Substitutions in an antibody against a helix-turn-helix protein

The target was a helix-turn-helix protein from Eggerthellaceae, possibly a single domain of it: MREMTPTALSKYREARGMNRSDLARATGMQAGTIAWIETGRFVPYPSQLQKIADALDVDDPESLLAEIHEMQATS

The starting binder was an antibody Fv, numbered sequentially along its heavy (H:) and light (L:) chains: VH: QVQLVQSGAEVKKPGASVKVSCKGSGYTFAETIIHWVRQAPGQRLEWIGEILPYFGDTKYNQKFKGRVTLTVDISASTAYMELSSLRSEDTAVYYCARRDVNPNLEIWGQGTLVTVSS VL: DVVMTQSPLSLPVTPGEPASISCRSSQSLQVSSGRNALNWYLQKPGQSPQLLIYGASNRFSGVPDRFSGSGSGTDFTLKISRVEAEDVGVYYCMQHRDLPLTFGQGTKVEIK

The two are predicted to dock like this:
């Protein structure tokens, strides 16, 4: 049930006004991979997470993986 | 039960190509990531690359850049690794392995011996 | 590439005795949350590798509690509290902090 819990990455990306393609381009990843990280389907390697954090100017890369539970009854 | 079943052993000449298949069963193939790892006789395990089947996203070990191609056929629940311009040092057992969400290679195929000899 | 170095490379043991395997990485594998990107695998003779330990210290499902992992940063240890005949094979550490994924040289554990 909790295999795929959304991550905070989407909030950080949107706060920067970036769509998934923008972030993918800035980090050398594909937009689909960004989507999987955001939906909790893929935990990126720490080196990939560092690239994402740098692109988003985030001090602690692990903050990007924080679980978010915005959906009501499914958490 | 979750398993990965690989194609049979291959014997190739230098300069040829080989394509190894890896069929998954007992799980939703598109929702996992397939890795390829090889082991030459008496040597350590060596990572070749990974493919995310849903998007076709690939990452390759730079050592194999330009010689390896990873593909999938989602409808057949099968991943493929093609290695070209084969050399004798490419003689190895080739494994596929899968991870789920976390980067743990939890399930491995039985291995496919590829022998490259003149 | 992150270089993984194991010691010893060969470890003959008497059944019932402990075994200890060291793994060192050329870069820290620890992330800010305290997690370590380090796994241990066993490859029994004639078989595929199997996952034993993930995250440096967590036993994978079905792995006997005689196996334990410890360490952080660049230094890691796998211990087998009492070696059994079925534990023979080659043990590998693997880092997953950065691509390419890299393995240690392997430690061959065998019954003396």
């Amino acid at each position: 049930m909790r295999e795929m819990t959304p991550t905070a990455l989407s909030k950080y990306r949107e706060a920067r006004g970036m769509n998934r393609s923008d972030l993918a381009r800035a980090t050398g990843m594909q937009a689909g991979t960004i989507a999987w990280i955001e939906t909790g389907r893929f935990v990126p390697y720490p080196s990939q997470l560092q690239k994402i954090a740098d692109a988003l100017d985030v001090d602690d890369p692990e903050s990007l993986l924080a679980e978010i539970h915005e959906m009501q009854a499914t958490s | 039960q979750v398993q990965l079943v690989q194609s049979g052993a291959e014997v190739k000449k230098p300069g040829a190509s080989v394509k190894v298949s890896c069929k998954g069963s007992g799980y939703t193939f598109a929702e996992t990531i397939i890795h390829w790892v090889r082991q030459a006789p008496g040597q350590r395990l060596e990572w070749i690359g990974e493919i995310l089947p849903y998007f076709g996203d690939t990452k390759y070990n730079q050592k194999f850049k330009g010689r390896v191609t990873l593909t999938v056929d989602i409808s057949a629940s099968t991943a493929y690794m093609e290695l070209s311009s084969l050399r004798s040092e490419d003689t190895a057992v080739y494994y596929c392995a899968r991870r789920d969400v976390n980067p743990n290679l939890e399930i491995w195929g039985q291995g496919t011996l590829v022998t490259v000899s003149s | 590439d992150v270089v993984m170095t194991q010691s010893p490379l060969s470890l003959p043991v008497t059944p019932g005795e402990p075994a200890s395997i060291s793994c060192r990485s050329s870069q820290s594998l620890q992330v800010s949350s305290g997690r370590n990107a380090l796994n241990w695998y066993l490859q029994k003779p004639g078989q595929s590798p199997q996952l034993l330990i993930y995250g440096a210290s967590n036993r994978f499902s079905g792995v006997p509690d005689r196996f334990s992992g410890s360490g952080s940063g660049t230094d890691f240890t796998l211990k087998i509290s009492r070696v059994e005949a079925e534990d023979v094979g080659v043990y590998y550490c693997m880092q997953h902090r950065d691509l390419p994924l890299t393995f240690g040289q392997g430690t061959k554990v065998e019954i003396k």

All structures and binding outcomes here were predictions, with no experimental measurements behind them.

The first design made the substitution L:R97Y in CDR-L3, and computed binding went up sharply. L:Arg97 had rested against the target's Pro46 and shared a backbone-to-backbone hydrogen bond with its Ser47. L:Tyr97 kept both contacts and added a hydrogen bond from its own backbone to Ser47. Because that bond did not use the side chain, replacing the long, charged arginine may have helped by letting the loop settle differently. This design became the running best.

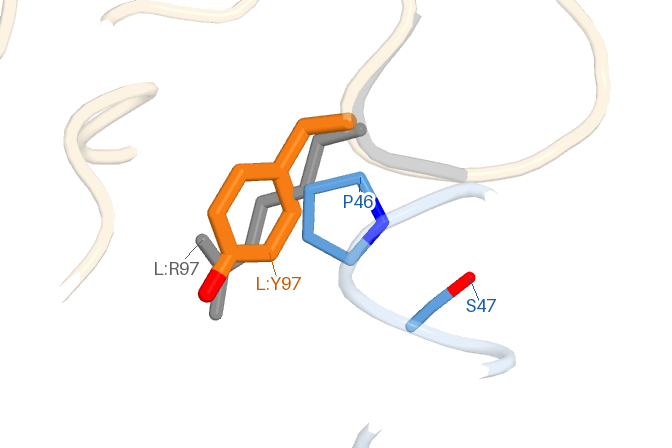
L:R97Y beside target Pro46 and Ser47, with the old side chain in gray, the new one in orange and target residues in blue. In every panel, a dashed line is a polar contact in that particular model; the discussion ignores those that don't recur across predictions.

The second design combined H:E31W, H:D100R and L:S33W, and computed binding stayed about level with the running best. In CDR-H1, H:Trp31 traded a backbone hydrogen bond to target Arg41 for packing against Met4 and Arg41, while H:Arg100 in CDR-H3 only grazed Arg41. CDR-L1 gave up the hydrogen bonds from L:Ser33 to target Glu62 and from L:Ser32 to target Asp60. Gains and losses may have cancelled, or each may have mattered little. None of the substitutions was kept.

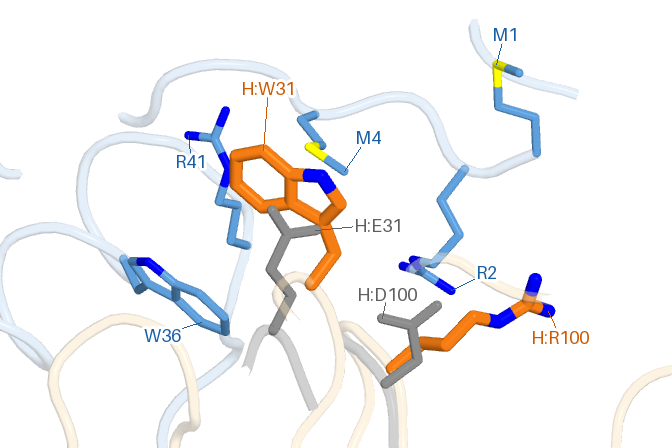
H:E31W and H:D100R with target Met1, Arg2, Met4, Trp36 and Arg41.

With H:R99G, L:R35I and L:L99P together, the third design was inferior by the score and was set aside. Glycine removed the CDR-H3 side chain that had lain against target Phe42 and hydrogen-bonded to the backbone of Val43. Isoleucine in CDR-L1 could not replace the salt bridge from L:Arg35 to target Glu62, whereas L:Pro99 still touched target Tyr45. The lost polar contacts were a plausible cause, but no single substitution could be blamed.

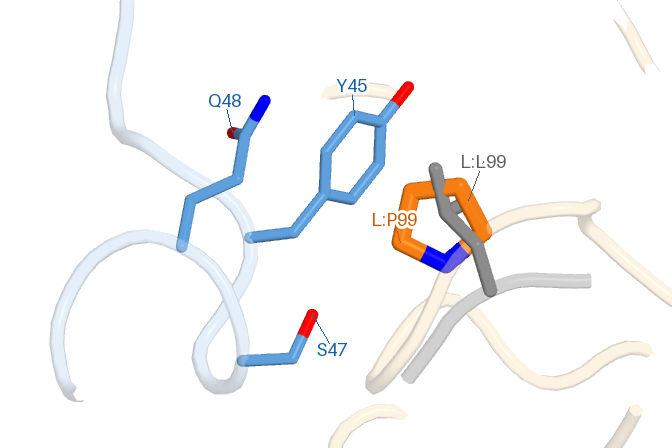
L:L99P with target Tyr45, Ser47 and Gln48.

L:Y97F, in the fourth design, left computed binding essentially unchanged. Phenylalanine preserved the packing against target Pro46 and the backbone hydrogen bonds to Ser47. It differs from tyrosine only in lacking a hydroxyl, so that group apparently contributed little. The running best retained L:Tyr97.

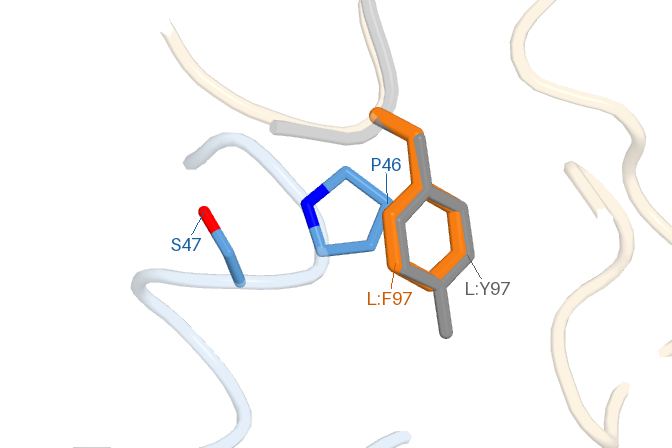
L:Y97F next to target Pro46 and Ser47.

The fifth design carried H:P103V in CDR-H3, and computed binding went down steeply. H:Pro103 had sat against target Tyr45, but valine found no stable contact. The backbone pairing of nearby H:Val101 with target Val43 also disappeared, as did the bond from L:Ser33 to target Glu62. Proline restricts the backbone, so it may have held the loop in shape as well as supplying a packing surface.

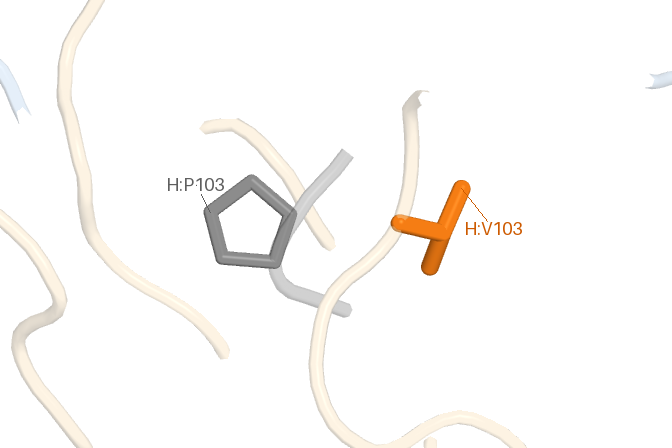
H:P103V, with the earlier binder superimposed on the new pose.

The sixth design, H:R99Y, was far inferior to the running best by the score. Tyrosine still lay against target Phe42 but lacked arginine's hydrogen bond to the Val43 backbone, and H:Val101 came away from target Arg41. New contacts in CDR-H2 did not compensate. Packing alone seemed insufficient at this position, where arginine's long reach and hydrogen-bond donors suited an exposed stretch of target backbone.

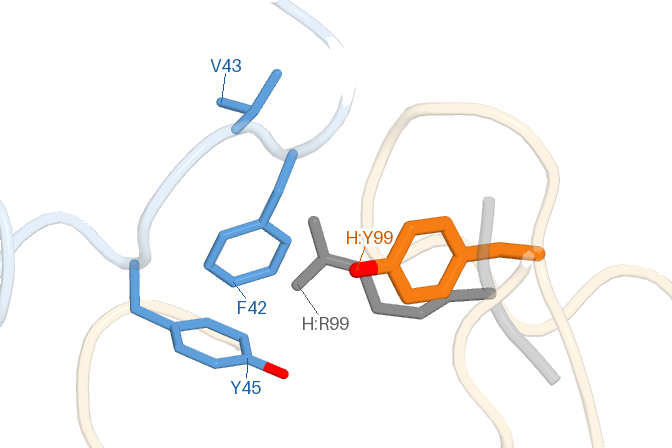
H:R99Y with target Phe42, Val43 and Tyr45.

When the seventh design introduced L:H96D in CDR-L3, computed binding went down a long way. Aspartate touched target Tyr45 as histidine had, yet H:Pro103 lost its contact with that tyrosine and H:Val101 lost its backbone bond to target Val43. A carboxylate is costly to shield from water, and placing one beside the aromatic ring may have unsettled the surrounding residues of both chains.

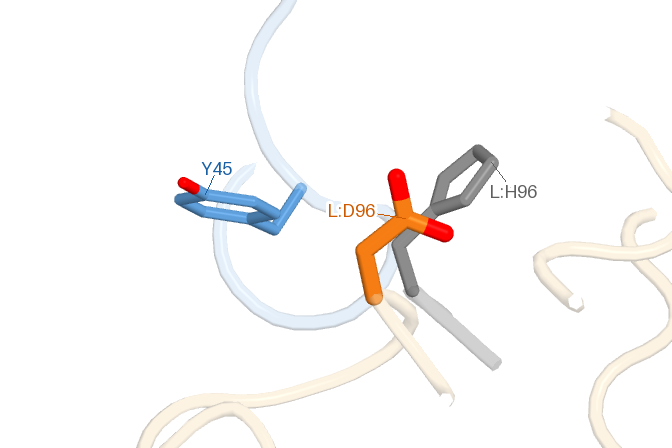
L:H96D beside target Tyr45.

The eighth design brought together H:L52T, H:N102H and L:Y97N, and it was comparable by the score. H:Thr52 in CDR-H2 maintained contact with target Trp36, and H:His102 remained as peripheral as the asparagine before it. L:Asn97 reproduced tyrosine's contacts with target Pro46 and Ser47. This suggested that an aromatic ring was not essential there, although the accompanying substitutions could have masked a cost. The running best stood.

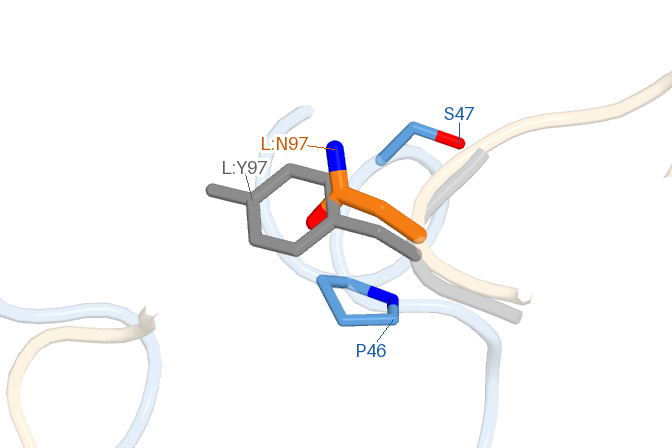
L:Y97N with target Pro46 and Ser47.

H:F55L, H:P103S and L:S33L made up the ninth design, whose computed binding went down markedly. H:Leu55 in CDR-H2 still reached target Gly32 but lost phenylalanine's contact with Trp36, and L:Leu33 could not hydrogen-bond to target Glu62. H:Ser103 stayed against target Tyr45, though without proline's rigidity. Lost aromatic packing and a looser CDR-H3 were both reasonable explanations, and this design could not separate them.

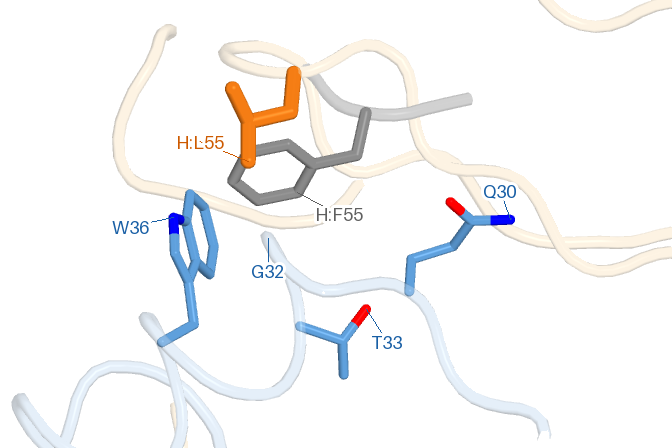
H:F55L with target Gln30, Gly32, Thr33 and Trp36.

In the tenth design, H:D100Q made no appreciable difference to computed binding. Aspartate had only brushed target Met1, whereas glutamine packed against it. Hydrogen bonds also appeared elsewhere, including one from H:Arg99 to target Tyr45. Extra contacts thus did not guarantee a better prediction, and one at a chain end, which is often mobile, may have been worth little. The substitution was not retained.

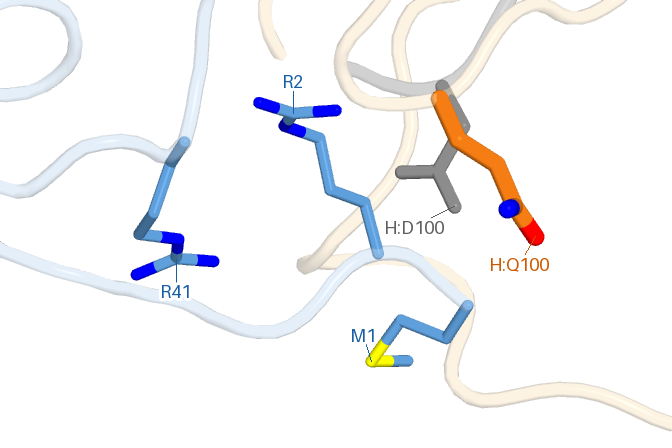
H:D100Q near target Met1, Arg2 and Arg41.

The eleventh design used H:P103E and was much inferior by the score. Glutamate lay against target Val43 instead of Tyr45, while L:Val31 lost its packing and L:Ser33 its hydrogen bond with target Glu62. Taken with the valine design and the serine-containing one, this pointed to a need for proline's particular shape, since nonpolar, polar and charged replacements had all accompanied large declines.

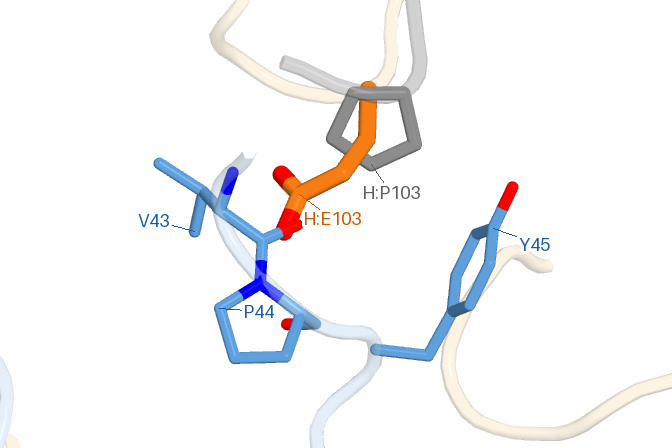
H:P103E with target Val43, Pro44 and Tyr45.

With L:D98Y in CDR-L3, the twelfth design saw computed binding go down heavily. L:Asp98 had both touched target Ser47 and hydrogen-bonded to it, and tyrosine kept only the packing. A compact carboxylate is a good acceptor for a serine, and the much longer tyrosine probably could not place its hydroxyl to do the same job.

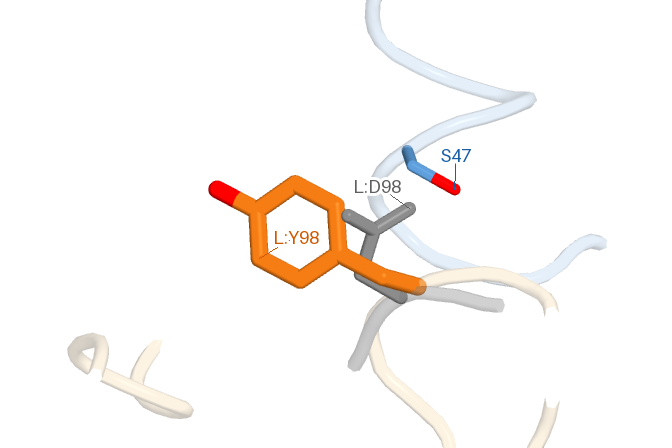
L:D98Y beside target Ser47.

The thirteenth design carried H:E31N in CDR-H1, and computed binding went up. H:Glu31 had made a backbone hydrogen bond to target Arg41, whereas asparagine only skimmed Trp36 and Arg41, so the local contacts did not explain the gain. It may have been indirect, because in CDR-H2 H:Asp57 gained hydrogen bonds to the backbone of target Gly32 and Thr33, and H:Thr58 to Gln30. Such bonds had also appeared in inferior designs, however. H:Asn31 joined L:Tyr97 in the running best.

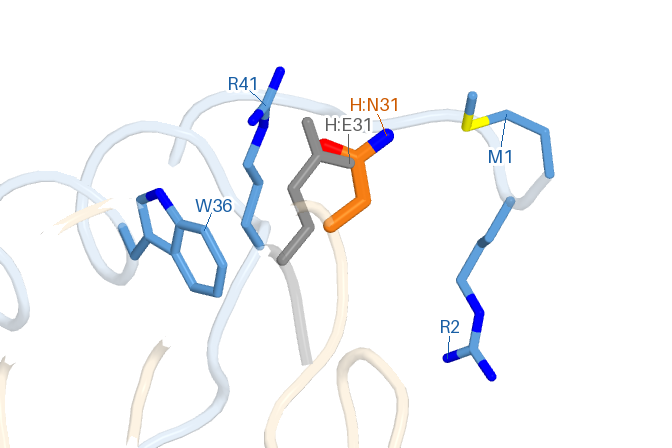
H:E31N with target Met1, Arg2, Trp36 and Arg41.

The fourteenth design, H:V101R in CDR-H3, was on a par with the new running best by the score. Valine had packed against target Met4, Arg41 and Val43. Arginine kept the Arg41 contact and the backbone pairing with Val43, and exchanged the remaining packing for a hydrogen bond to the backbone of target Gly40. The preserved pairing may explain why so different a side chain was tolerated. H:Val101 stayed.

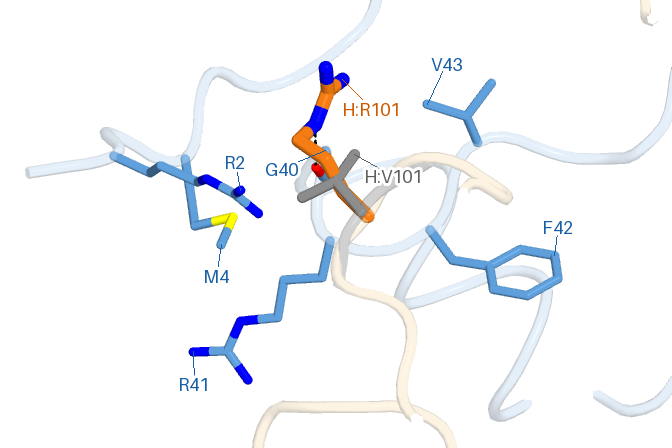
H:V101R with target residues including Met4, Gly40, Arg41 and Val43.

L:Y97K, in the fifteenth design, sent computed binding down sharply. Tyrosine had engaged target Pro46 and Ser47, but the lysine variant could not be placed reliably on the target, so its contacts were unknown. Arginine and lysine had both fared poorly here compared with tyrosine, phenylalanine and, in combination, asparagine. The simplest inference was that this site disfavored a long, positively charged side chain.

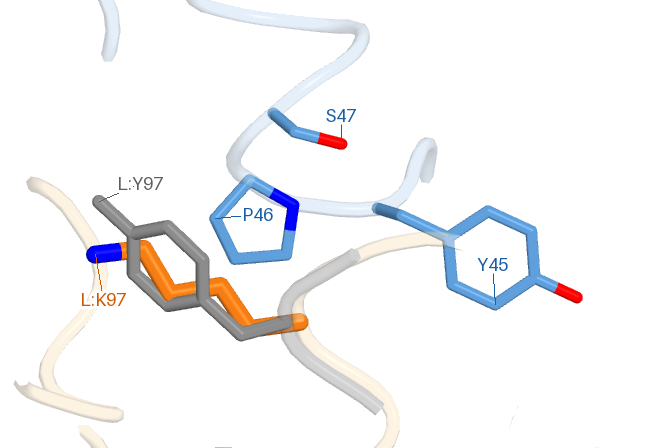
L:Y97K superimposed on the earlier design's pose, with target Tyr45, Pro46 and Ser47.

The sixteenth design combined H:N31E, H:K59Y and L:S32K, and it was superior by the score. The restored H:Glu31 now lay against target Met1 and Arg2, forming a salt bridge with Arg2 and a hydrogen bond to its backbone. In CDR-H2, H:Lys59 had bonded to the backbone of target Gly28, whereas H:Tyr59 bonded to the Gln30 backbone and to Thr33, against which it also packed. L:Lys32 lost serine's hydrogen bond to target Asp60 and stayed loosely near Asp59 and Asp60, where opposite charges might still attract. All three substitutions were kept, and none could be credited alone.

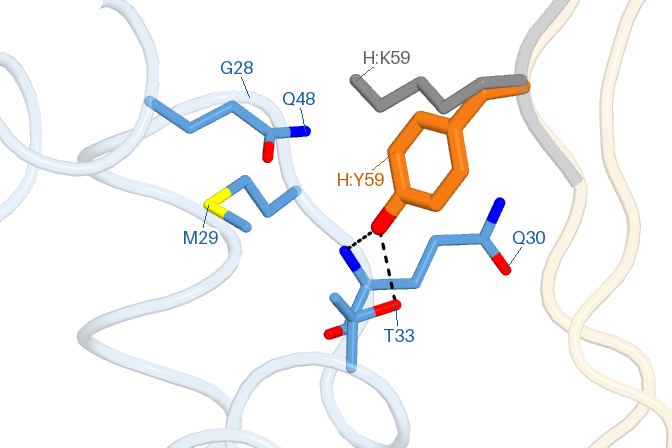
H:K59Y with target Gly28, Met29, Gln30, Thr33 and Gln48.

That design was the best overall, with computed binding far above the start, from which it differed by H:K59Y, L:S32K and L:R97Y. Its sequence was: VH: QVQLVQSGAEVKKPGASVKVSCKGSGYTFAETIIHWVRQAPGQRLEWIGEILPYFGDTYYNQKFKGRVTLTVDISASTAYMELSSLRSEDTAVYYCARRDVNPNLEIWGQGTLVTVSS VL: DVVMTQSPLSLPVTPGEPASISCRSSQSLQVKSGRNALNWYLQKPGQSPQLLIYGASNRFSGVPDRFSGSGSGTDFTLKISRVEAEDVGVYYCMQHYDLPLTFGQGTKVEIK

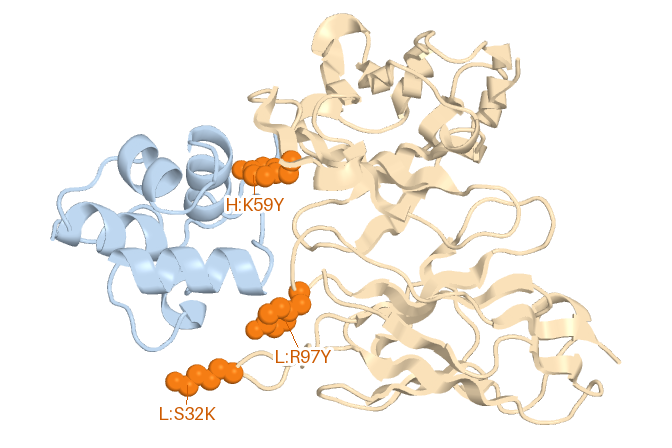
The whole final complex, with the target in pale blue, the binder in pale orange and side chains that differ from the start as orange spheres.

The predictions favored a binder centered on the target stretch from Phe42 to Ser47. Target Tyr45 was surrounded by H:Glu50, H:Pro103, L:His96, L:Leu99 and L:Leu101. The clearest preferences were for proline at H:103, histidine over aspartate at L:96, arginine at H:99 to reach the backbone of target Val43, and a short acceptor such as L:Asp98 for target Ser47. Position L:97 suited an uncharged residue against target Pro46, while H:101 accepted valine or arginine with its backbone pairing intact.

Around this center, the favored design covered target Trp36 with the nonpolar and aromatic H:Ile33, H:Leu52, H:Tyr54 and H:Phe55, and offered hydrogen bonds to target Gln30 and Thr33 through H:Asp57, H:Thr58 and H:Tyr59. It also paired H:Glu31 and H:Asp100 with target Arg2, and L:Arg35 with target Glu62, though the individual value of these outer contacts was less certain. The predictions argued against a positive charge at L:97, a carboxylate at L:96, any of the tested replacements for H:Pro103, and aromatic rings that preserved packing at H:99 or L:98 at the cost of a hydrogen bond.